The target is a DUF1488 family protein from Sphingomonas.

Target sequence: MAQGQIEIDNNSILDNIDAELVEFTAEVDGDDYEFAVQYDLLEALSGDRPDGDGVEMLNRFIDQVSDAALSALSRNSDANPIVVSEADLE

Starting binder sequence: SNDENARITLTDKDGNVFVLESADEIEAFFNERIAKEALRQEAYELAKQLFKEAESDIAREIGKDYIVITQLLLRQQ

The predicted pose of the binder on its target:
Amino acid sequence: MAQGQIEIDNNSILDNIDAELVEFTAEVDGDDYEFAVQYDLLEALSGDRPDGDGVEMLNRFIDQVSDAALSALSRNSDANPIVVSEADLE
Amino acid sequence: SNDENARITLTDKDGNVFVLESADEIEAFFNERIAKEALRQEAYELAKQLFKEAESDIAREIGKDYIVITQLLLRQQ
């Protein structure tokens, strides 16, 4: 399990349909980071690939996405954006 | 390309039905709404409806464009 606390800026959540990513900024332990959640991750959680509803799907699974984002940050804190993949759900 | 294939019917949250028969009509419909701050949330919902329900690549691409545009406009409010 990733450690730390994440505070997602709900107003930053953006469905980047062309890139098949849902992007957001979040504060983790006082520092700001940009995250990109892959559609594959959201599909693994929901059983359906996002199809115009990526923002809603990210919000629906916000707790699981938050945990995966912390895991991805631990794995590669120097990335910009930090890509959160299906593997980070473990 | 033949804009007649862009025909779409959109239904808003109040049950009002809009029949849009070309790419130009679809764009005018959304541009009118996004110009008004109070209508942008509904425009976002209608853009998602268009993207999911479009039967043509042209209409689907317009839906995608307005999903992005409305998200950005709503973020700035």
């Amino acid at each position: 399990m990733a450690q730390g606390q994440i505070e997602i800026d709900n107003n930053s959540i953006l469905d980047n349909i062309d890139a098949e990513l849902v992007e957001f900024t979040a504060e983790v332990d006082g520092d700001d980071y940009e995250f990109a959640v892959q559609y594959d991750l959201l599909e693994a959680l929901s059983g359906d690939r996002p199809d115009g509803d990526g923002v809603e799907m990210l919000n629906r699974f916000i707790d699981q996405v938050s945990d995966a984002a912390l895991s991805a940050l631990s794995r590669n804190s120097d990335a910009n954006p930090i890509v959160v993949s299906e593997a980070d759900l473990e | 390309s033949n804009d007649e294939n862009a025909r779409i019917t959109l239904t808003d949250k109040d049950g009002n039905v809009f029949v849009l028969e070309s790419a130009d009509e679809i764009e005018a419909f959304f541009n009118e709404r996004i110009a008004k701050e109070a209508l942008r949330q509904e425009a976002y919902e209608l853009a998602k409806q268009l993207f999911k329900e479009a039967e043509s690549d042209i209409a689907r691409e317009i839906g995608k464009d307005y999903i992005v545009i409305t998200q950005l406009l709503l973020r700035q409010q």

Every structure and change in binding described here is a computational prediction, not an observation.

## Lys52→Asp

The binder's Lys52 touches target Asp51 and forms a salt bridge with target Asp53. What happens when Lys52→Asp reverses its charge?

The variant scores below its parent, the starting design, and cannot be placed reliably on the target. The two target aspartates probably repel the new carboxylate.

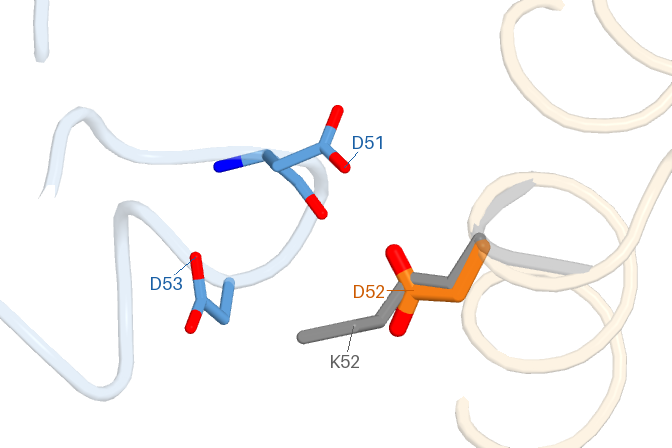
Lys52→Asp overlaid on the parent's pose, with the old side chain gray, the new one orange, and target Asp51 and Asp53 blue. Each close-up shows one of several predicted models, with close polar atoms joined by dashes; only those that persist from model to model count as bonds in the text.

## Phe51→Met

In binder helix 2, Phe51 rests against target Ile17, Asp51 and Gly52. Does methionine serve as well?

Phe51→Met is predicted to diminish binding, and no dependable complex emerges. A flexible chain may cover this patch less well than a flat ring.

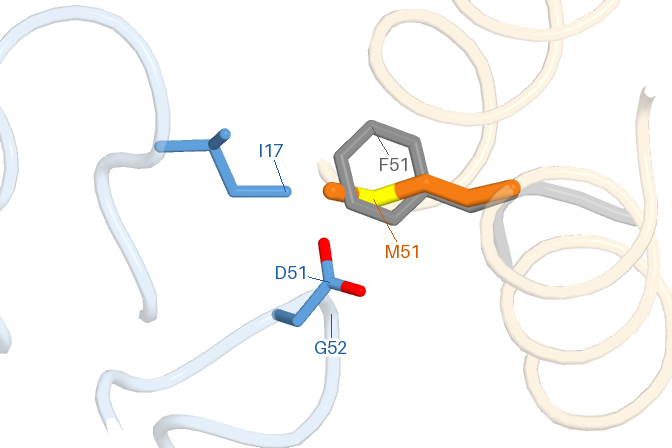
Phe51→Met with target Ile17, Asp51 and Gly52.

## Val68→Glu

Val68, in binder helix 3, only grazes target Asp15. What does Val68→Glu do?

It is predicted to boost binding, and this variant becomes the parent. The contacts do not explain why: Glu68 finds no lasting partner, binder Lys48 loses its packing against target Glu56, and binder Lys52 loses its bridge to target Asp53. That bridge therefore seems dispensable.

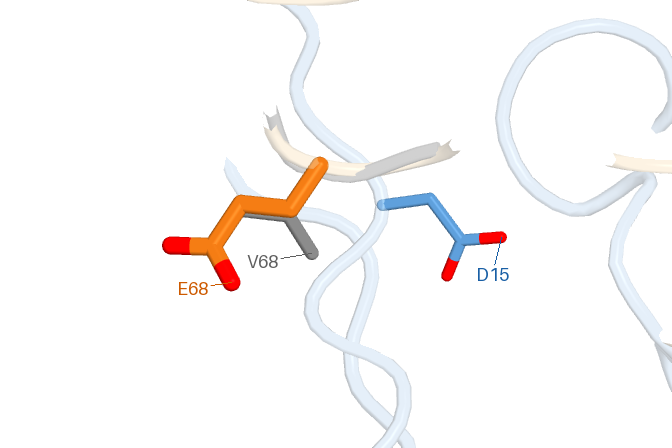
Val68→Glu with target Asp15.

## Asn2→Pro and Glu68→Asn

Neither Asn2, in a binder loop, nor binder Glu68 keeps hold of the target. Do Asn2→Pro and Glu68→Asn matter?

Together they are predicted to be neutral, so the parent stays. Pro2 makes no regular contact and Asn68 merely brushes target Asp15, perhaps too little to count.

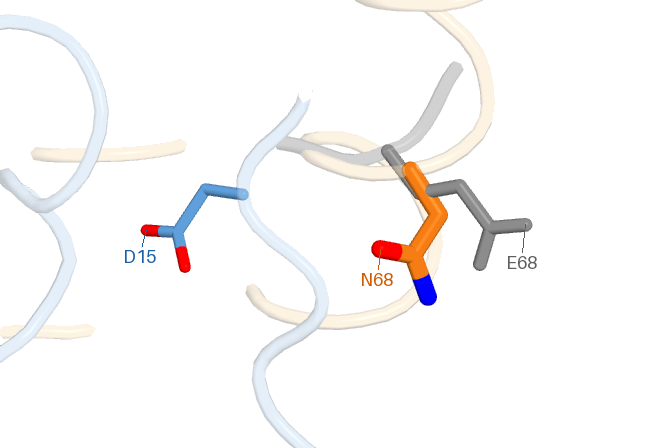
Glu68→Asn with target Asp15.

## Arg40→Trp

Arg40, in binder helix 2, has no consistent target partner. What should we expect from Arg40→Trp?

The variant scores above the parent and replaces it. Trp40 has no consistent partner either, so the contacts leave this gain unexplained.

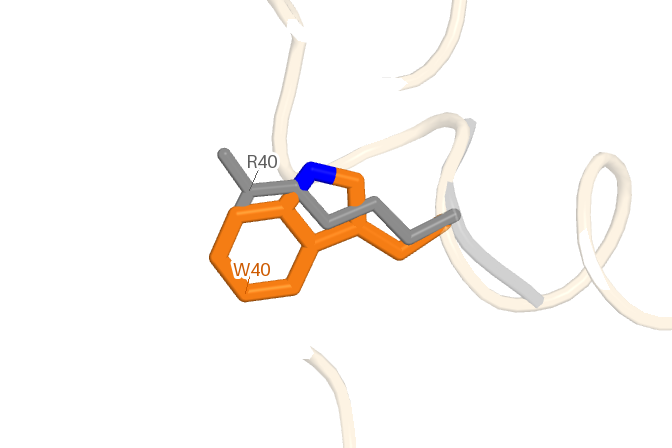
Arg40→Trp, with no target residue near enough to draw.

## Lys64→Glu and Arg75→Tyr

In binder helix 3, Lys64 lies against target Ile17 and bridges to target Asp18, while Arg75 touches target Ser12. How do Lys64→Glu and Arg75→Tyr fare?

The pair is predicted to be strongly deleterious, leaving the binder's placement uncertain. Repulsion between Glu64 and target Asp18 is plausible, but the tyrosine may share the blame.

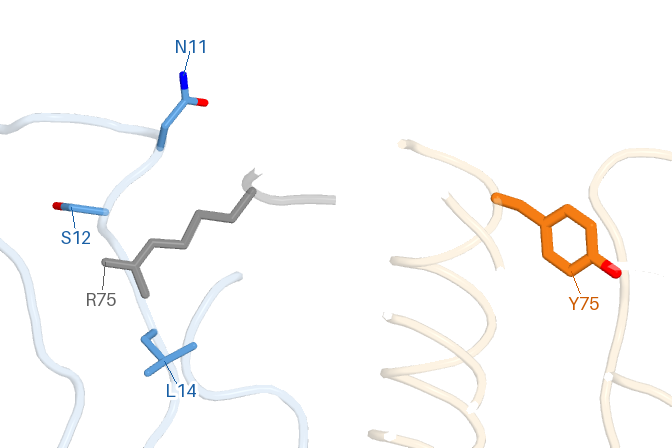
Arg75→Tyr overlaid on the parent's pose, with target Asn11, Ser12 and Leu14.

## Tyr44→Leu

Tyr44, in binder helix 2, hydrogen-bonds to target Glu56. What follows from Tyr44→Leu?

This mutation is expected to hurt badly, and it yields no trustworthy arrangement of the two chains. Leucine is shorter and has no hydroxyl to offer the carboxylate, which suggests that the hydrogen bond matters.

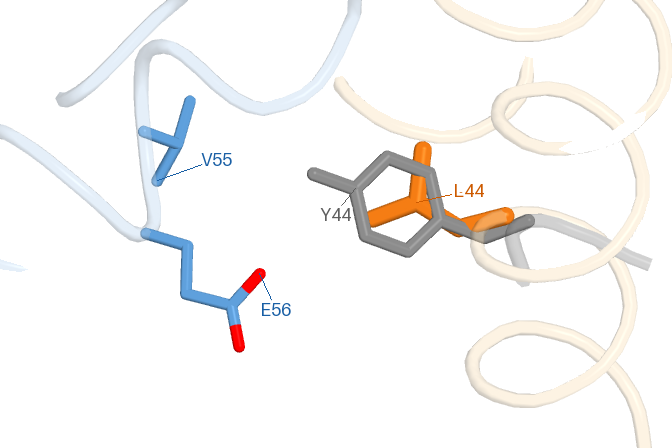
Tyr44→Leu with target Val55 and Glu56.

## Lys48→Arg and Arg60→Glu

Binder Lys48, in helix 2, touches target Gly52 and pairs with target Glu56; binder Arg60, in helix 3, pairs with target Asp51. What comes of combining Lys48→Arg with Arg60→Glu?

The variant scores far below the parent, with no clear binding geometry. Arg48 keeps its positive charge whereas Glu60 would face another acid, making the reversal the likelier cause, though this variant cannot separate them.

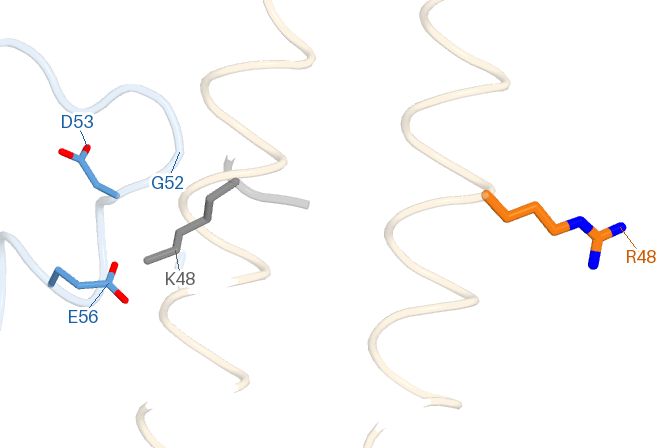
Lys48→Arg overlaid on the parent's pose, with target Gly52, Asp53 and Glu56.

## Ile8→Val

Ile8, in the binder's first strand, makes no sustained target contact. Does trimming one carbon with Ile8→Val register?

The variant scores about level with the parent and is not kept. Val8 is likewise uninvolved in the interface, and the fold presumably tolerates it.

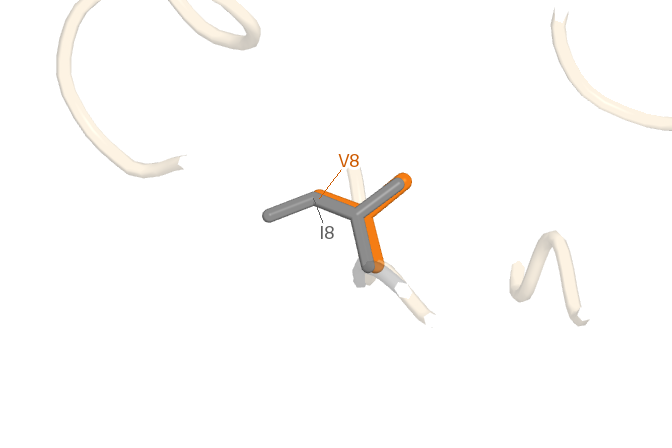
Ile8→Val, with no target residue near enough to draw.

## Arg60→Ala

Binder Arg60 forms a salt bridge with Asp51 in a target loop. What if Arg60→Ala leaves just a methyl group?

It is predicted to diminish binding sharply, and the complex becomes poorly defined. Alanine introduces no repulsion, so losing the arginine and its bridge appears costly in itself.

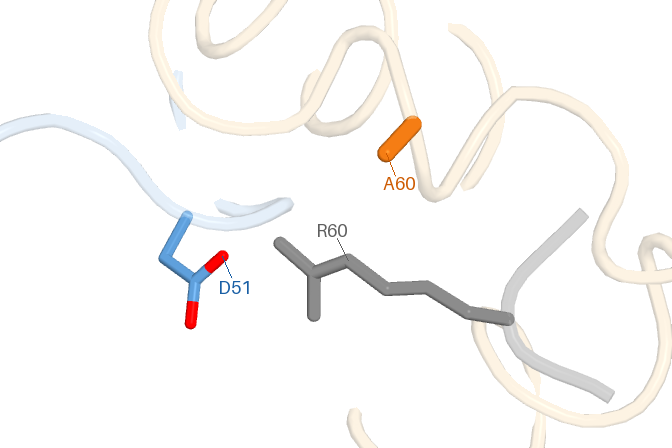
Arg60→Ala overlaid on the parent's pose, with target Asp51.

## Ile67→Tyr

Ile67, in binder helix 3, makes a hydrophobic contact with target Ile17. How is the larger side chain of Ile67→Tyr received?

This variant scores far below the parent and has no convincing docked position. A long ring with a polar tip probably fits poorly where the two isoleucines meet.

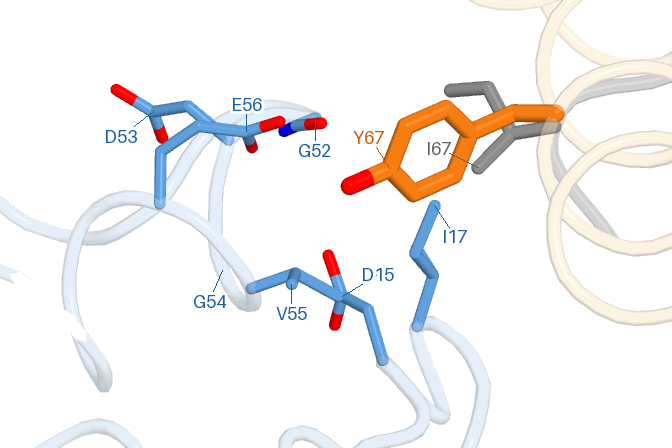
Ile67→Tyr overlaid on the parent's pose, with target residues including Ile17, Gly52 and Val55.

## Lys48→Tyr

Binder Lys48 lies along target Gly52 and Glu56, forming a salt bridge with the latter. What does Lys48→Tyr bring?

The mutation is predicted to be highly deleterious, and its contacts cannot be assigned with confidence. Tyrosine can pack and hydrogen-bond, so the missing ingredient may be positive charge, although its bulk could also interfere.

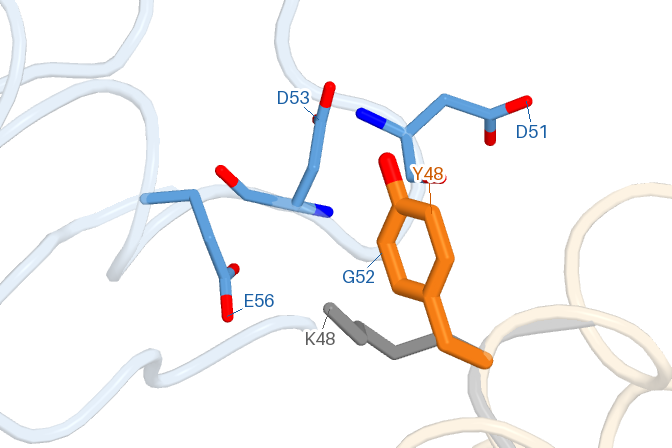
Lys48→Tyr overlaid on the parent's pose, with target Asp51, Gly52, Asp53 and Glu56.

## Glu68→Gln and Arg75→Lys

Binder Glu68 still lacks a stable partner, and binder Arg75 touches target Ser12. Can two conservative mutations, Glu68→Gln and Arg75→Lys, make a difference?

They are predicted to be beneficial, and both pass into the new parent. Gln68 hydrogen-bonds to the backbone of target Asp15, while Lys75 bonds to the backbone of target Ile13 and leans on target Leu14. Unlike glutamate, glutamine can donate a hydrogen bond from its side chain. These contacts along the target's strand and adjoining loop may explain the gain, but neither mutation can be credited alone.

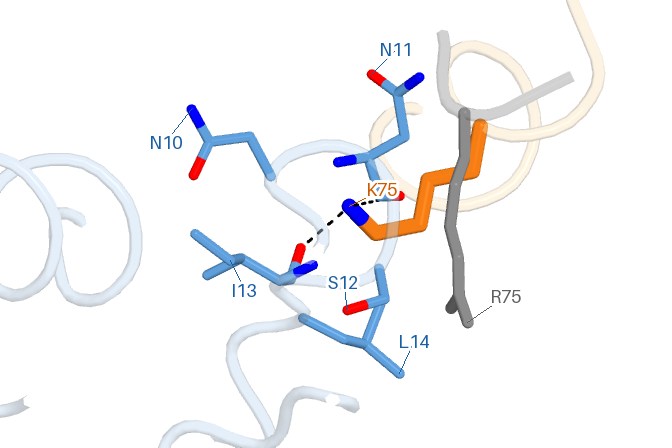
Arg75→Lys with target Asn10, Asn11, Ser12, Ile13 and Leu14.

## Lys64→Met and Ile67→Leu

Binder Lys64 and Ile67 both touch target Ile17, and the lysine also pairs with target Asp18. How does this patch respond to Lys64→Met with Ile67→Leu?

The combination is expected to hurt severely, with no reliable bound structure. Methionine cannot form the salt bridge, and leucine branches differently from isoleucine; either or both could be responsible.

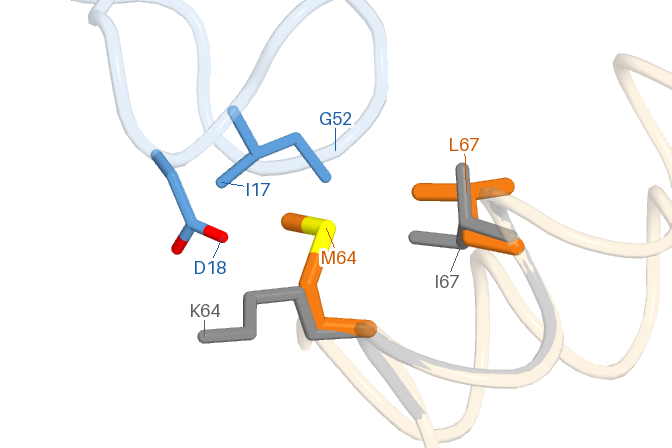
Lys64→Met and Ile67→Leu overlaid on the parent's pose, with target Ile17, Asp18 and Gly52.

## Gln68→Tyr

Binder Gln68 hydrogen-bonds to the main chain of target Asp15. What happens when Gln68→Tyr puts a ring there?

The variant scores below the parent. Tyr68 settles against target Leu14 but gives up the hydrogen bond, and the added packing apparently does not compensate.

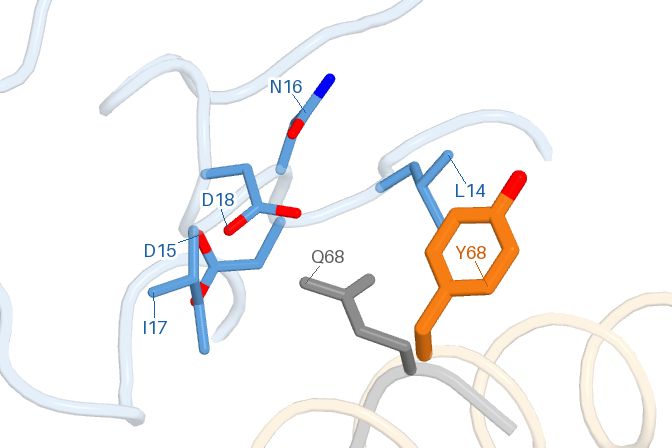
Gln68→Tyr with target Leu14, Asp15, Asn16, Ile17 and Asp18.

## Lys48→Ile and Arg60→Ser

Binder Lys48 and Arg60 bridge to target Glu56 and Asp51, respectively. Where do Lys48→Ile and Arg60→Ser leave the design?

They are predicted to diminish binding greatly, and the binder finds no well-defined seat. Neither replacement is charged, so losing both bridges is the likely reason, in line with the single mutations at these positions.

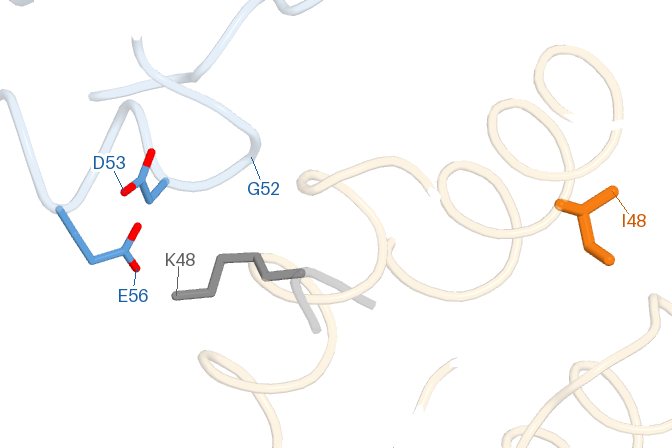
Lys48→Ile overlaid on the parent's pose, with target Gly52, Asp53 and Glu56.

## Phe51→Met and Gln68→Ser

Binder Phe51 now touches target Asp51 and Gly52, while binder Gln68 holds the backbone of target Asp15. What is the effect of Phe51→Met with Gln68→Ser?

The pair is predicted to be deleterious. Met51 reaches target Ile17, Asp51 and Gly52, but Ser68, perhaps too short, keeps no contact. Packing is also lost between binder Lys64 and target Asp18, and between binder Leu72 and target Leu14. Both mutations may contribute, since Phe51→Met alone also scores below its parent.

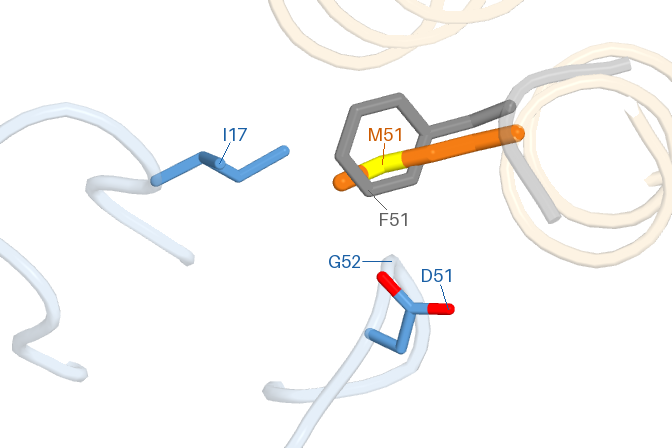
Phe51→Met with target Ile17, Asp51 and Gly52.

## What the target wants

The best design carries Arg40→Trp, Val68→Gln (by way of glutamate) and Arg75→Lys. It scores far above the start, and its interface is predicted with moderate confidence.

Its sequence: SNDENARITLTDKDGNVFVLESADEIEAFFNERIAKEALWQEAYELAKQLFKEAESDIAREIGKDYIQITQLLLKQQ

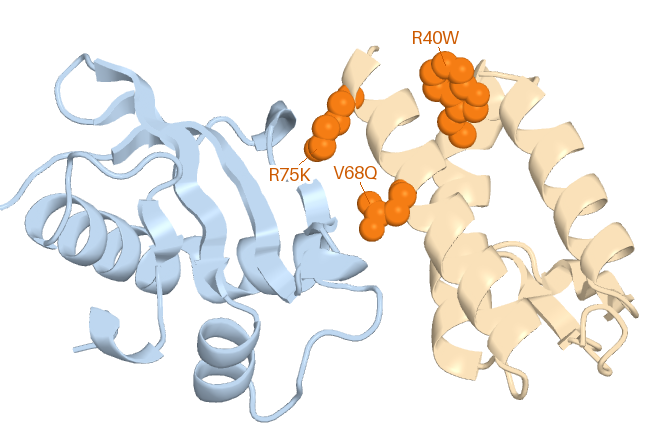
The final complex, with the target pale blue, the binder pale orange, and side chains that differ from the start as orange spheres.

The predictions favor positive side chains facing the target's acids: binder Lys48, Arg60 and Lys64 opposite target Glu56, Asp51 and Asp18, respectively, although Lys64 is only ever mutated alongside another residue. They also favor a hydrogen-bonding tyrosine at binder position 44, an aromatic ring at 51 against the target's loop, and isoleucine at 67 against target Ile17.

Along the target's Ile13 to Asp15 stretch, the preferred design offers long polar side chains that reach the backbone, namely binder Gln68, Gln71 and Lys75, with binder Leu72 resting on target Leu14. Binder Trp40 is favored too, for no reason visible in the contacts.

The predictions argue against removing the positive charges at binder positions 48, 60 and probably 64, putting aspartate at 52, trading the rings at 44 and 51 for aliphatic chains, or placing tyrosine at 67 or 68.